# Designing a minibinder against a bacterial HNH endonuclease

This site on a bacterial HNH endonuclease poses a problem of mixed chemistry. Aromatic and aliphatic side chains lie among charges of both signs, so a binder has to cover greasy surface without stranding a charge or facing it with a like one.

Target sequence: MIKLDRIPRPVELTTKLQGELTTEFKLTGKSVWNLDFIKKGLLSFSNDKCCYCEANIKEESKYLEVEHFHHKDKYKDEVLEWENLLPSCKKCNGTKNNHDTIIEPIIDPSIVDPKNHLKYWRYRIKGVDDLGRLTVSVLNLNDQDRLVKKRFEIGNAIQDKLEQLNELIDDYINGIQTSTRRKNRVVNGIKNLMKEGLPTAIYSATSATIILTDTEYSTLKSKLTQESLWDKELELLEIELGKSALELGK

Starting minibinder, 69 residues: MDLLQLLKKFIRSKKAFKMYLKIDNKGVSDEDIHEALEEFYELKKKGKADQKDLLRIFKRLLKKFEKNR

Predicted starting complex, target first:
Amino acid sequence: MIKLDRIPRPVELTTKLQGELTTEFKLTGKSVWNLDFIKKGLLSFSNDKCCYCEANIKEESKYLEVEHFHHKDKYKDEVLEWENLLPSCKKCNGTKNNHDTIIEPIIDPSIVDPKNHLKYWRYRIKGVDDLGRLTVSVLNLNDQDRLVKKRFEIGNAIQDKLEQLNELIDDYINGIQTSTRRKNRVVNGIKNLMKEGLPTAIYSATSATIILTDTEYSTLKSKLTQESLWDKELELLEIELGKSALELGK
Amino acid sequence: MDLLQLLKKFIRSKKAFKMYLKIDNKGVSDEDIHEALEEFYELKKKGKADQKDLLRIFKRLLKKFEKNR
Repeated sequence: MIKLDRIPRPVELTTKLQGELTTEFKLTGKSVWNLDFIKKGLLSFSNDKCCYCEANIKEESKYLEVEHFHHKDKYKDEVLEWENLLPSCKKCNGTKNNHDTIIEPIIDPSIVDPKNHLKYWRYRIKGVDDLGRLTVSVLNLNDQDRLVKKRFEIGNAIQDKLEQLNELIDDYINGIQTSTRRKNRVVNGIKNLMKEGLPTAIYSATSATIILTDTEYSTLKSKLTQESLWDKELELLEIELGKSALELGK
Repeated sequence: MDLLQLLKKFIRSKKAFKMYLKIDNKGVSDEDIHEALEEFYELKKKGKADQKDLLRIFKRLLKKFEKNR
């Protein structure tokens, strides 16, 4: 879960249309919010990801559900309130269900920075405070088969890549392979890996945390710095990952 | 080697990961998990260990904590 910067209310969502659709919902119980411009707006500010678990919600077998932060069964007047709408995957939306976020608050990632309330420990997301703990519980952010397993797979892939890049730069430093191609392969390899921790990437909080806290990353950065290969782009990528990365904590 | 490094080094299969999660969900201490992984590491240094041995060590750890509830 990362902080999302909500875009302005879509111009198509006029006060008149909002009022008409809200009345229709109250009379019929039909889902009136599945409009293309609403879905496009929600996907736009989440980078096509679930606002909670960061799963891709635009690809083939997955689709966006319009999440009502204040749930639709009690807060019927808010079902078309732009600030009440979030992009969610089916699983996170269904798990949240009719949880009353006014009475028992959870993180709204469009308002609250999740980094201030969540920590990471061994493929699990944990709460730092009551807001974070309730968020983890209500959303089941440690679903073992769906989320914890995915974080484990991501962690293994990151570790394998960092180990490979460390071996390649060692061969360069030790004079075994000193070509410009070898140098560029290592520098481009770490840049591409770090892009997996950017807000545009799926599971970016997990990837950013794992990358920045891995000893193979620190070692690789030290070697690249000593060889004058740690460039401005790598510095900027590290800063960006730091915005999404969670603190470690048991 | 610290516990996180040992976990990353040796927990590489889906079976080993499921076993680790089961151990962790039982509330097994970090010290006991660390000792189990160090036992596996010592066997691996001697050329006597594979993932089946890791699973055996984890199963033994689970049984110990189930009996001591």

However plausible they look, all structures and binding effects here are computed, not measured. Each design is made from, and compared with, the best so far: the incumbent.

## 1. F17H

The computed result for F17H is much weaker binding. In the starting binder, Phe17 of helix 2 rests against target Tyr123, Val148 and Phe152. With His there, no reliable pose emerges. A smaller, more polar ring probably suits this greasy patch poorly.

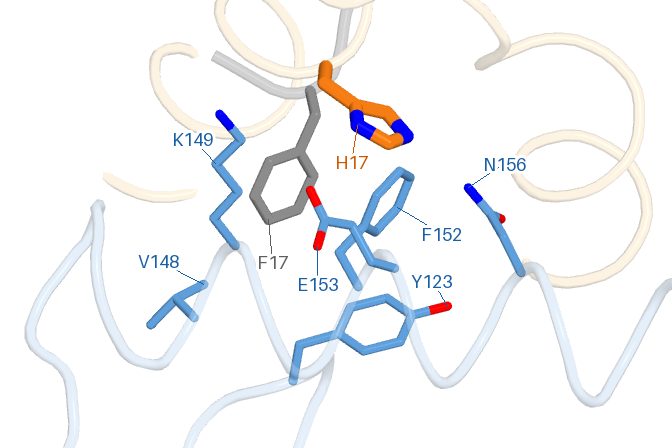
F17H near target Tyr123, Val148 and Phe152, with the old side chain gray, the new one orange and target residues blue. Only one of the repeated predictions is pictured each time, with dashes for its possible hydrogen bonds; only those that persist from model to model count as bonds in the text.

## 2. K8I

With K8I, the binder is predicted to bind better. Position 8 in helix 1 gives up its salt bridge to target Asp214 but still touches Gln159. Binder Gln5 gains a hydrogen bond to target Thr215 and binder Lys9 pairs with target Glu216, while binder Ile11 loses target Phe152. Ile may let the helix seat more favorably. This becomes the incumbent.

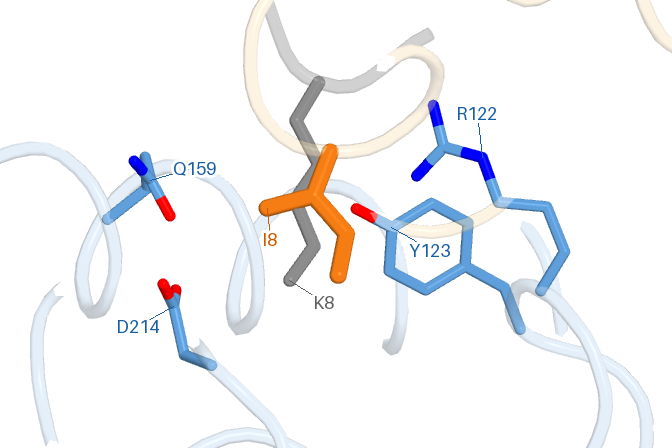
K8I beside target Gln159 and Asp214.

## 3. L4F + K14E + D30E

Carrying L4F + K14E + D30E, the binder is expected to hold the target more tightly. In helix 1, Leu4 touches target Trp121, whereas Phe4 reaches Tyr120, Thr213 and Leu248. In helix 2, Glu14 turns a like-charge encounter with target Lys149 into a salt bridge. In helix 3, Glu30 keeps the bridge to target Lys250 and adds a hydrogen bond to Trp121. Each change makes chemical sense, but none can be credited alone. All three carry forward.

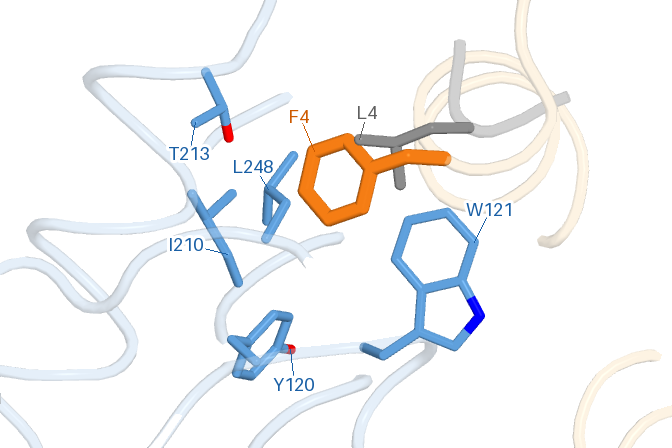
L4F among target Tyr120, Trp121, Thr213 and Leu248.

## 4. E14D + F17D + Y20F

Following E14D + F17D + Y20F, the binder should bind far less tightly, and the model cannot place it reliably. These helix 2 mutations shorten the partner of target Lys149, put a charge against the greasy patch, and remove the hydroxyl from a ring lying on target Arg122 and Tyr123. Given design 1, I suspect Asp17 most, though it is not isolated.

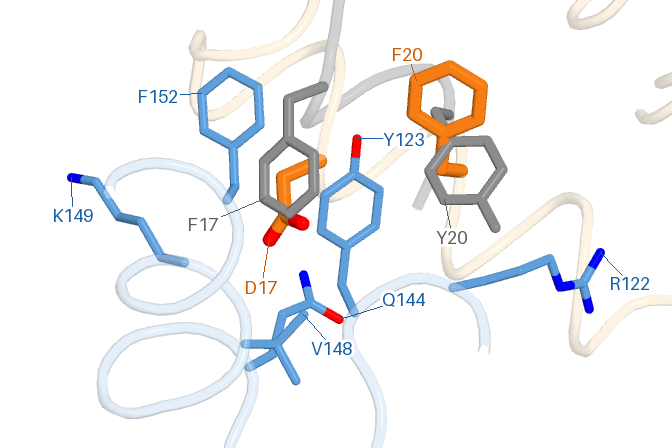
F17D and Y20F, laid onto the earlier design's pose, near target Arg122, Tyr123, Val148 and Phe152.

## 5. F17L

F17L is a large predicted regression from the incumbent. Leu17 still touches target Phe152 but loses Tyr123 and Val148, and helix 1 sheds contacts too. Being hydrophobic is apparently not enough: spanning this patch seems to take Phe's broad, nonpolar ring.

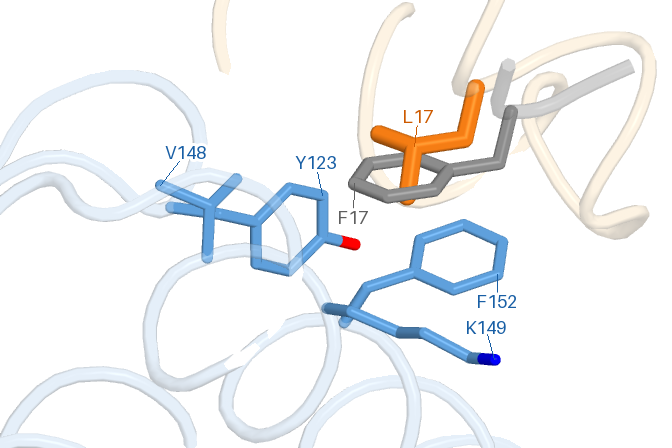
F17L facing target Tyr123, Val148 and Phe152.

## 6. I11V

In the model, I11V makes the binder stickier toward the target. In the loop after helix 1, Ile11 only grazes target Tyr123 and Phe152, and Val11 only grazes Phe152 and Asn156. Elsewhere, binder Phe4 gains target Arg122 and Tyr123, and binder Met1 gains target Thr215, although some hydrogen bonds disappear. Trimming the side chain may let helix 1 settle better. This is the new incumbent.

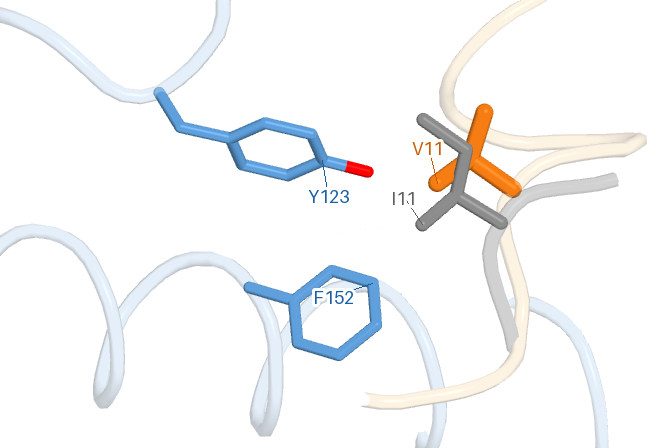
I11V near target Tyr123 and Phe152.

## 7. L3P + D24N + E30D

Computed binding for L3P + D24N + E30D is far weaker. Position 3 in helix 1 shifts from target Arg122 to Trp121, and neutral Asn24 in helix 2 forfeits the salt bridge to target Arg124. Asp30 keeps the incumbent's bridge to target Arg122. The lost charge pair or proline's constrained backbone could be responsible.

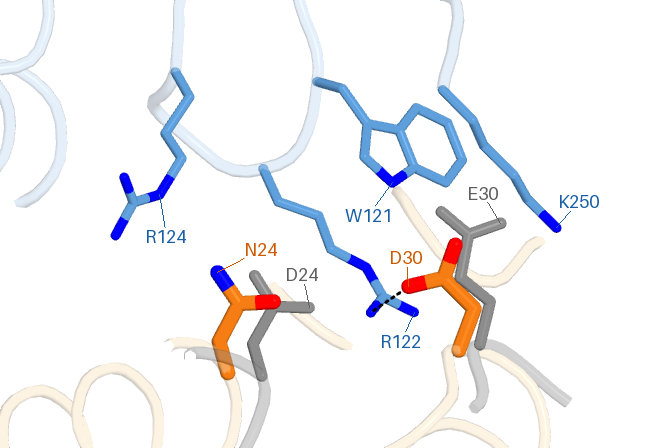
E30D and D24N with target Trp121, Arg122, Arg124 and Lys250.

## 8. S13T

As for S13T, the binder ends up with much worse predicted binding. Loop residue Ser13 only brushes target Phe152, while Thr13 presses against it. The pose shifts, and binder Leu3 and Phe4 lose target Arg122 and Tyr120 respectively. There may be no room for the extra methyl group in the incumbent's pose.

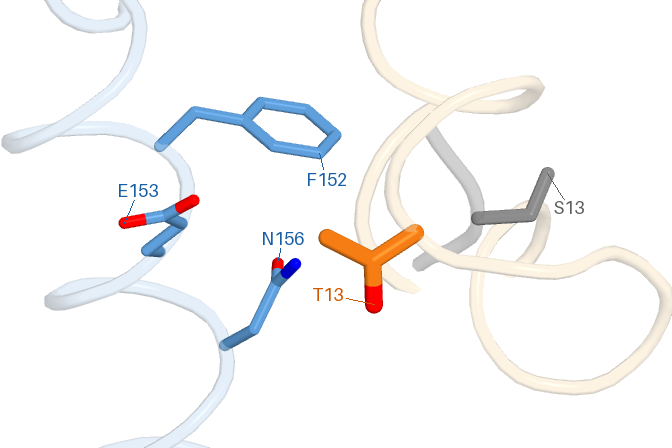
S13T beside target Phe152, Glu153 and Asn156.

## 9. F58L

With F58L, the modelled grip is far looser. Neither side chain at this helix 4 position makes lasting contact with the target, yet binder Phe4 loses target Tyr123 and binder Ile8 loses target Ile210. Phe58 may support the fold that presents helix 1.

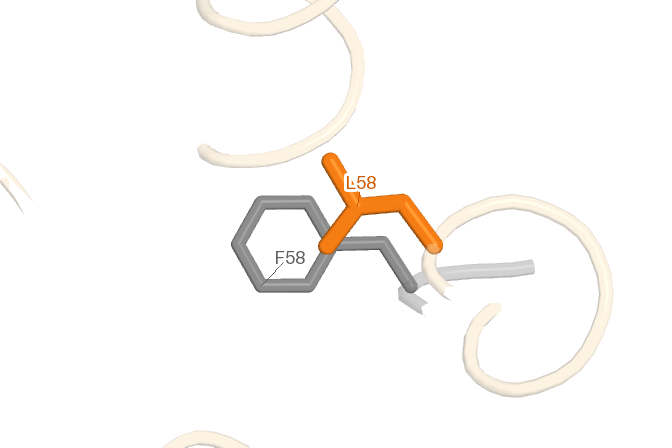
F58L, with no target residue close enough to draw.

## 10. D2E + I8L + R12I

After D2E + I8L + R12I, binding is expected to drop sharply, and no dependable pose is found. In the incumbent, Asp2 near the N-terminus hardly reaches target Leu248, while Ile8 nestles against target Gln159, Ile210 and Thr213. Loop residue Arg12 hydrogen-bonds to target Asn156 and pairs with Asp160 and Glu163. Ile cannot replace that side-chain chemistry, making R12I the likeliest cause, though the others may contribute.

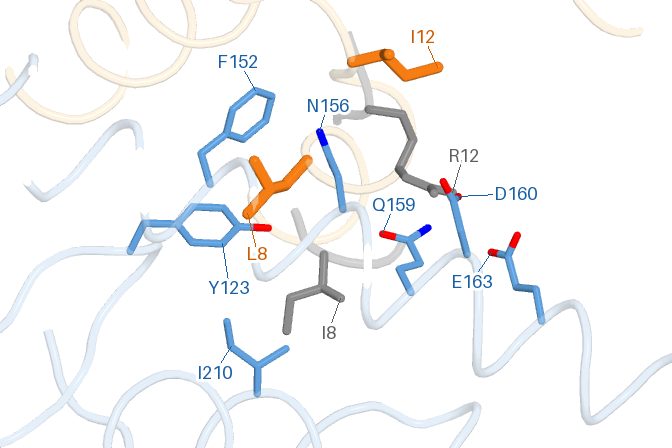
R12I and I8L near target Asn156, Gln159, Asp160, Glu163 and Ile210.

## 11. K15E

K15E brings essentially no predicted change from the incumbent, which stays. Neither Lys nor Glu at this helix 2 position engages the target consistently, which may be why the charge reversal is tolerated.

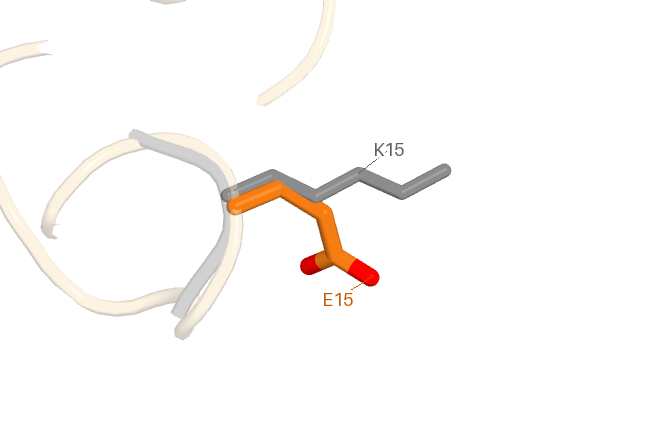
K15E, with no target residue near enough to show.

## 12. K67E

K67E renders the binder less sticky in the prediction. Position 67 in helix 4 has no persistent target contact before or after, though binder Gln5 stops resting on target Thr213. The contacts do not really explain this one.

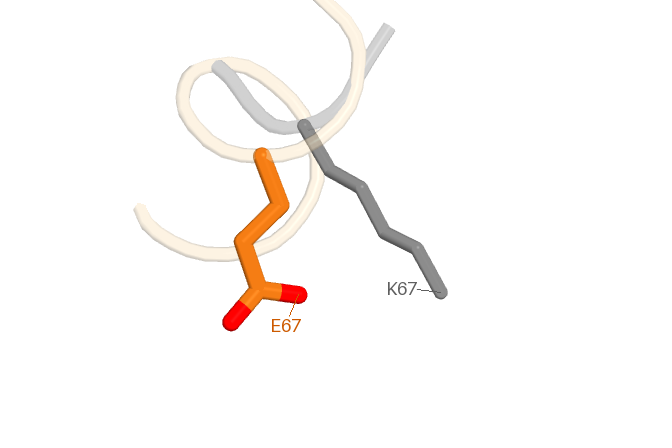
K67E, with no target residue within drawing range.

## 13. L3Y + E14H + F17H

For L3Y + E14H + F17H, the calculation gives much weaker binding. Position 3 trades target Arg122 for Trp121, and His14 touches target Lys149 without a salt bridge. His17 hydrogen-bonds to target Arg122 and keeps Phe152, but loses Tyr123 and Val148. F17H alone is already very costly in design 1, and these companions do not rescue it.

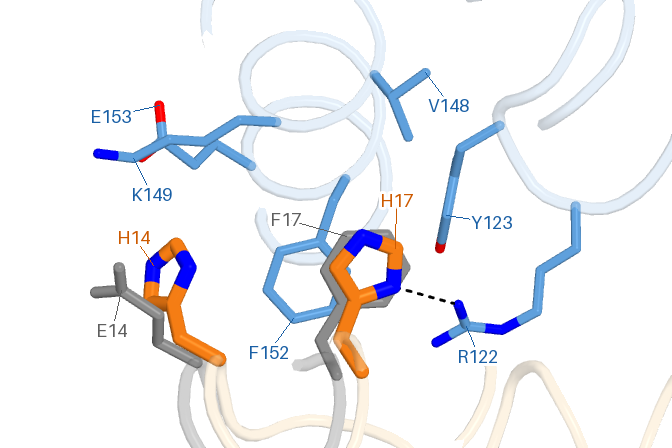
F17H and E14H near target Arg122, Tyr123, Val148, Lys149 and Phe152.

## 14. F4E

With F4E, the binder comes out binding far worse in the model. Glu4 forms a salt bridge with target Arg122 but abandons Phe's contacts with Tyr120, Tyr123, Thr213 and Leu248. The charge pair apparently cannot repay the loss of that broad packing.

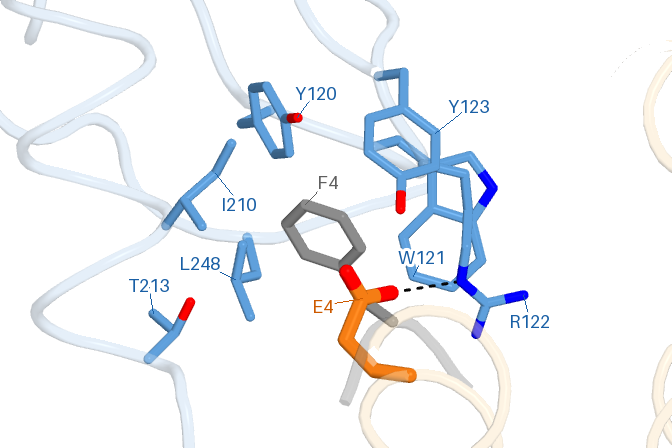
F4E among target Tyr120, Arg122, Tyr123, Thr213 and Leu248.

## 15. F4I + I8E + L21E

F4I + I8E + L21E is predicted to bind much more loosely, in a shifted pose. Ile4 swaps Phe's contacts for target Trp121, and Glu8 leaves its packing partners to sit near like-charged target Asp214. In helix 2, Glu21 exchanges target Gln144 and Val148 for a salt bridge to Arg124. Lost nonpolar packing and charge repulsion could both contribute.

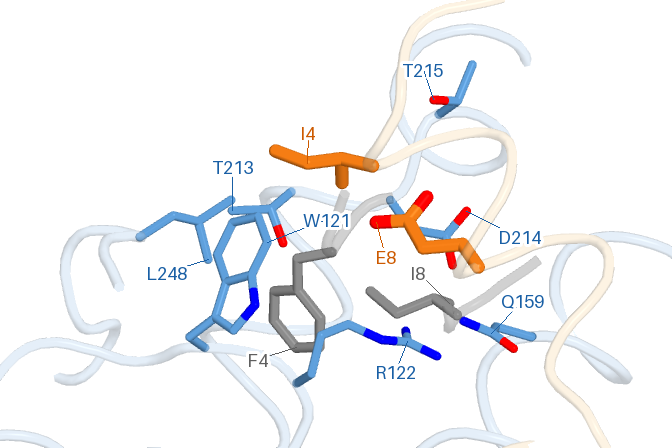
F4I and I8E near target Trp121, Gln159, Thr213 and Asp214.

## What this target wants

The best overall is design 6, carrying L4F + K8I + I11V + K14E + D30E. Its predicted binding is far better than the starting binder's, and its interface is modelled with confidence.

Final sequence: MDLFQLLIKFVRSEKAFKMYLKIDNKGVSEEDIHEALEEFYELKKKGKADQKDLLRIFKRLLKKFEKNR

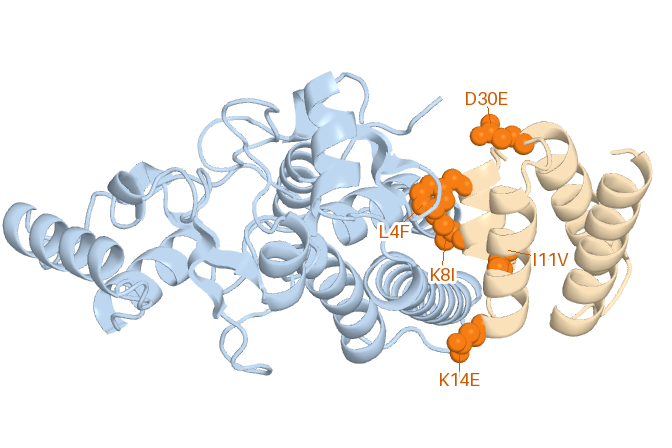
The final complex, with the target pale blue, the binder pale orange and side chains that differ from the start as orange spheres.

The predictions favor two aromatic anchors on the binder: Phe17 across target Tyr123, Val148 and Phe152, and Phe4 against target Tyr120, Arg122, Tyr123, Thr213 and Leu248. They also favor Ile8 near target Ile210, and small residues in the loop, Val11 and Ser13.

Around these, the preferred design matches charges: binder Arg12 with target Asp160 and Glu163, binder Lys9 with target Glu216, and binder Glu14, Asp24 and Glu30 with target Lys149, Arg124 and Arg122 respectively. None of these pairs is tested by a single mutation, so their individual worth is less certain.

The models argue against smaller or polar replacements for either anchor, even ones that gain a salt bridge, and against extra bulk at binder position 13. They also favor leaving binder Phe58 and Lys67 alone, although neither steadily touches the target.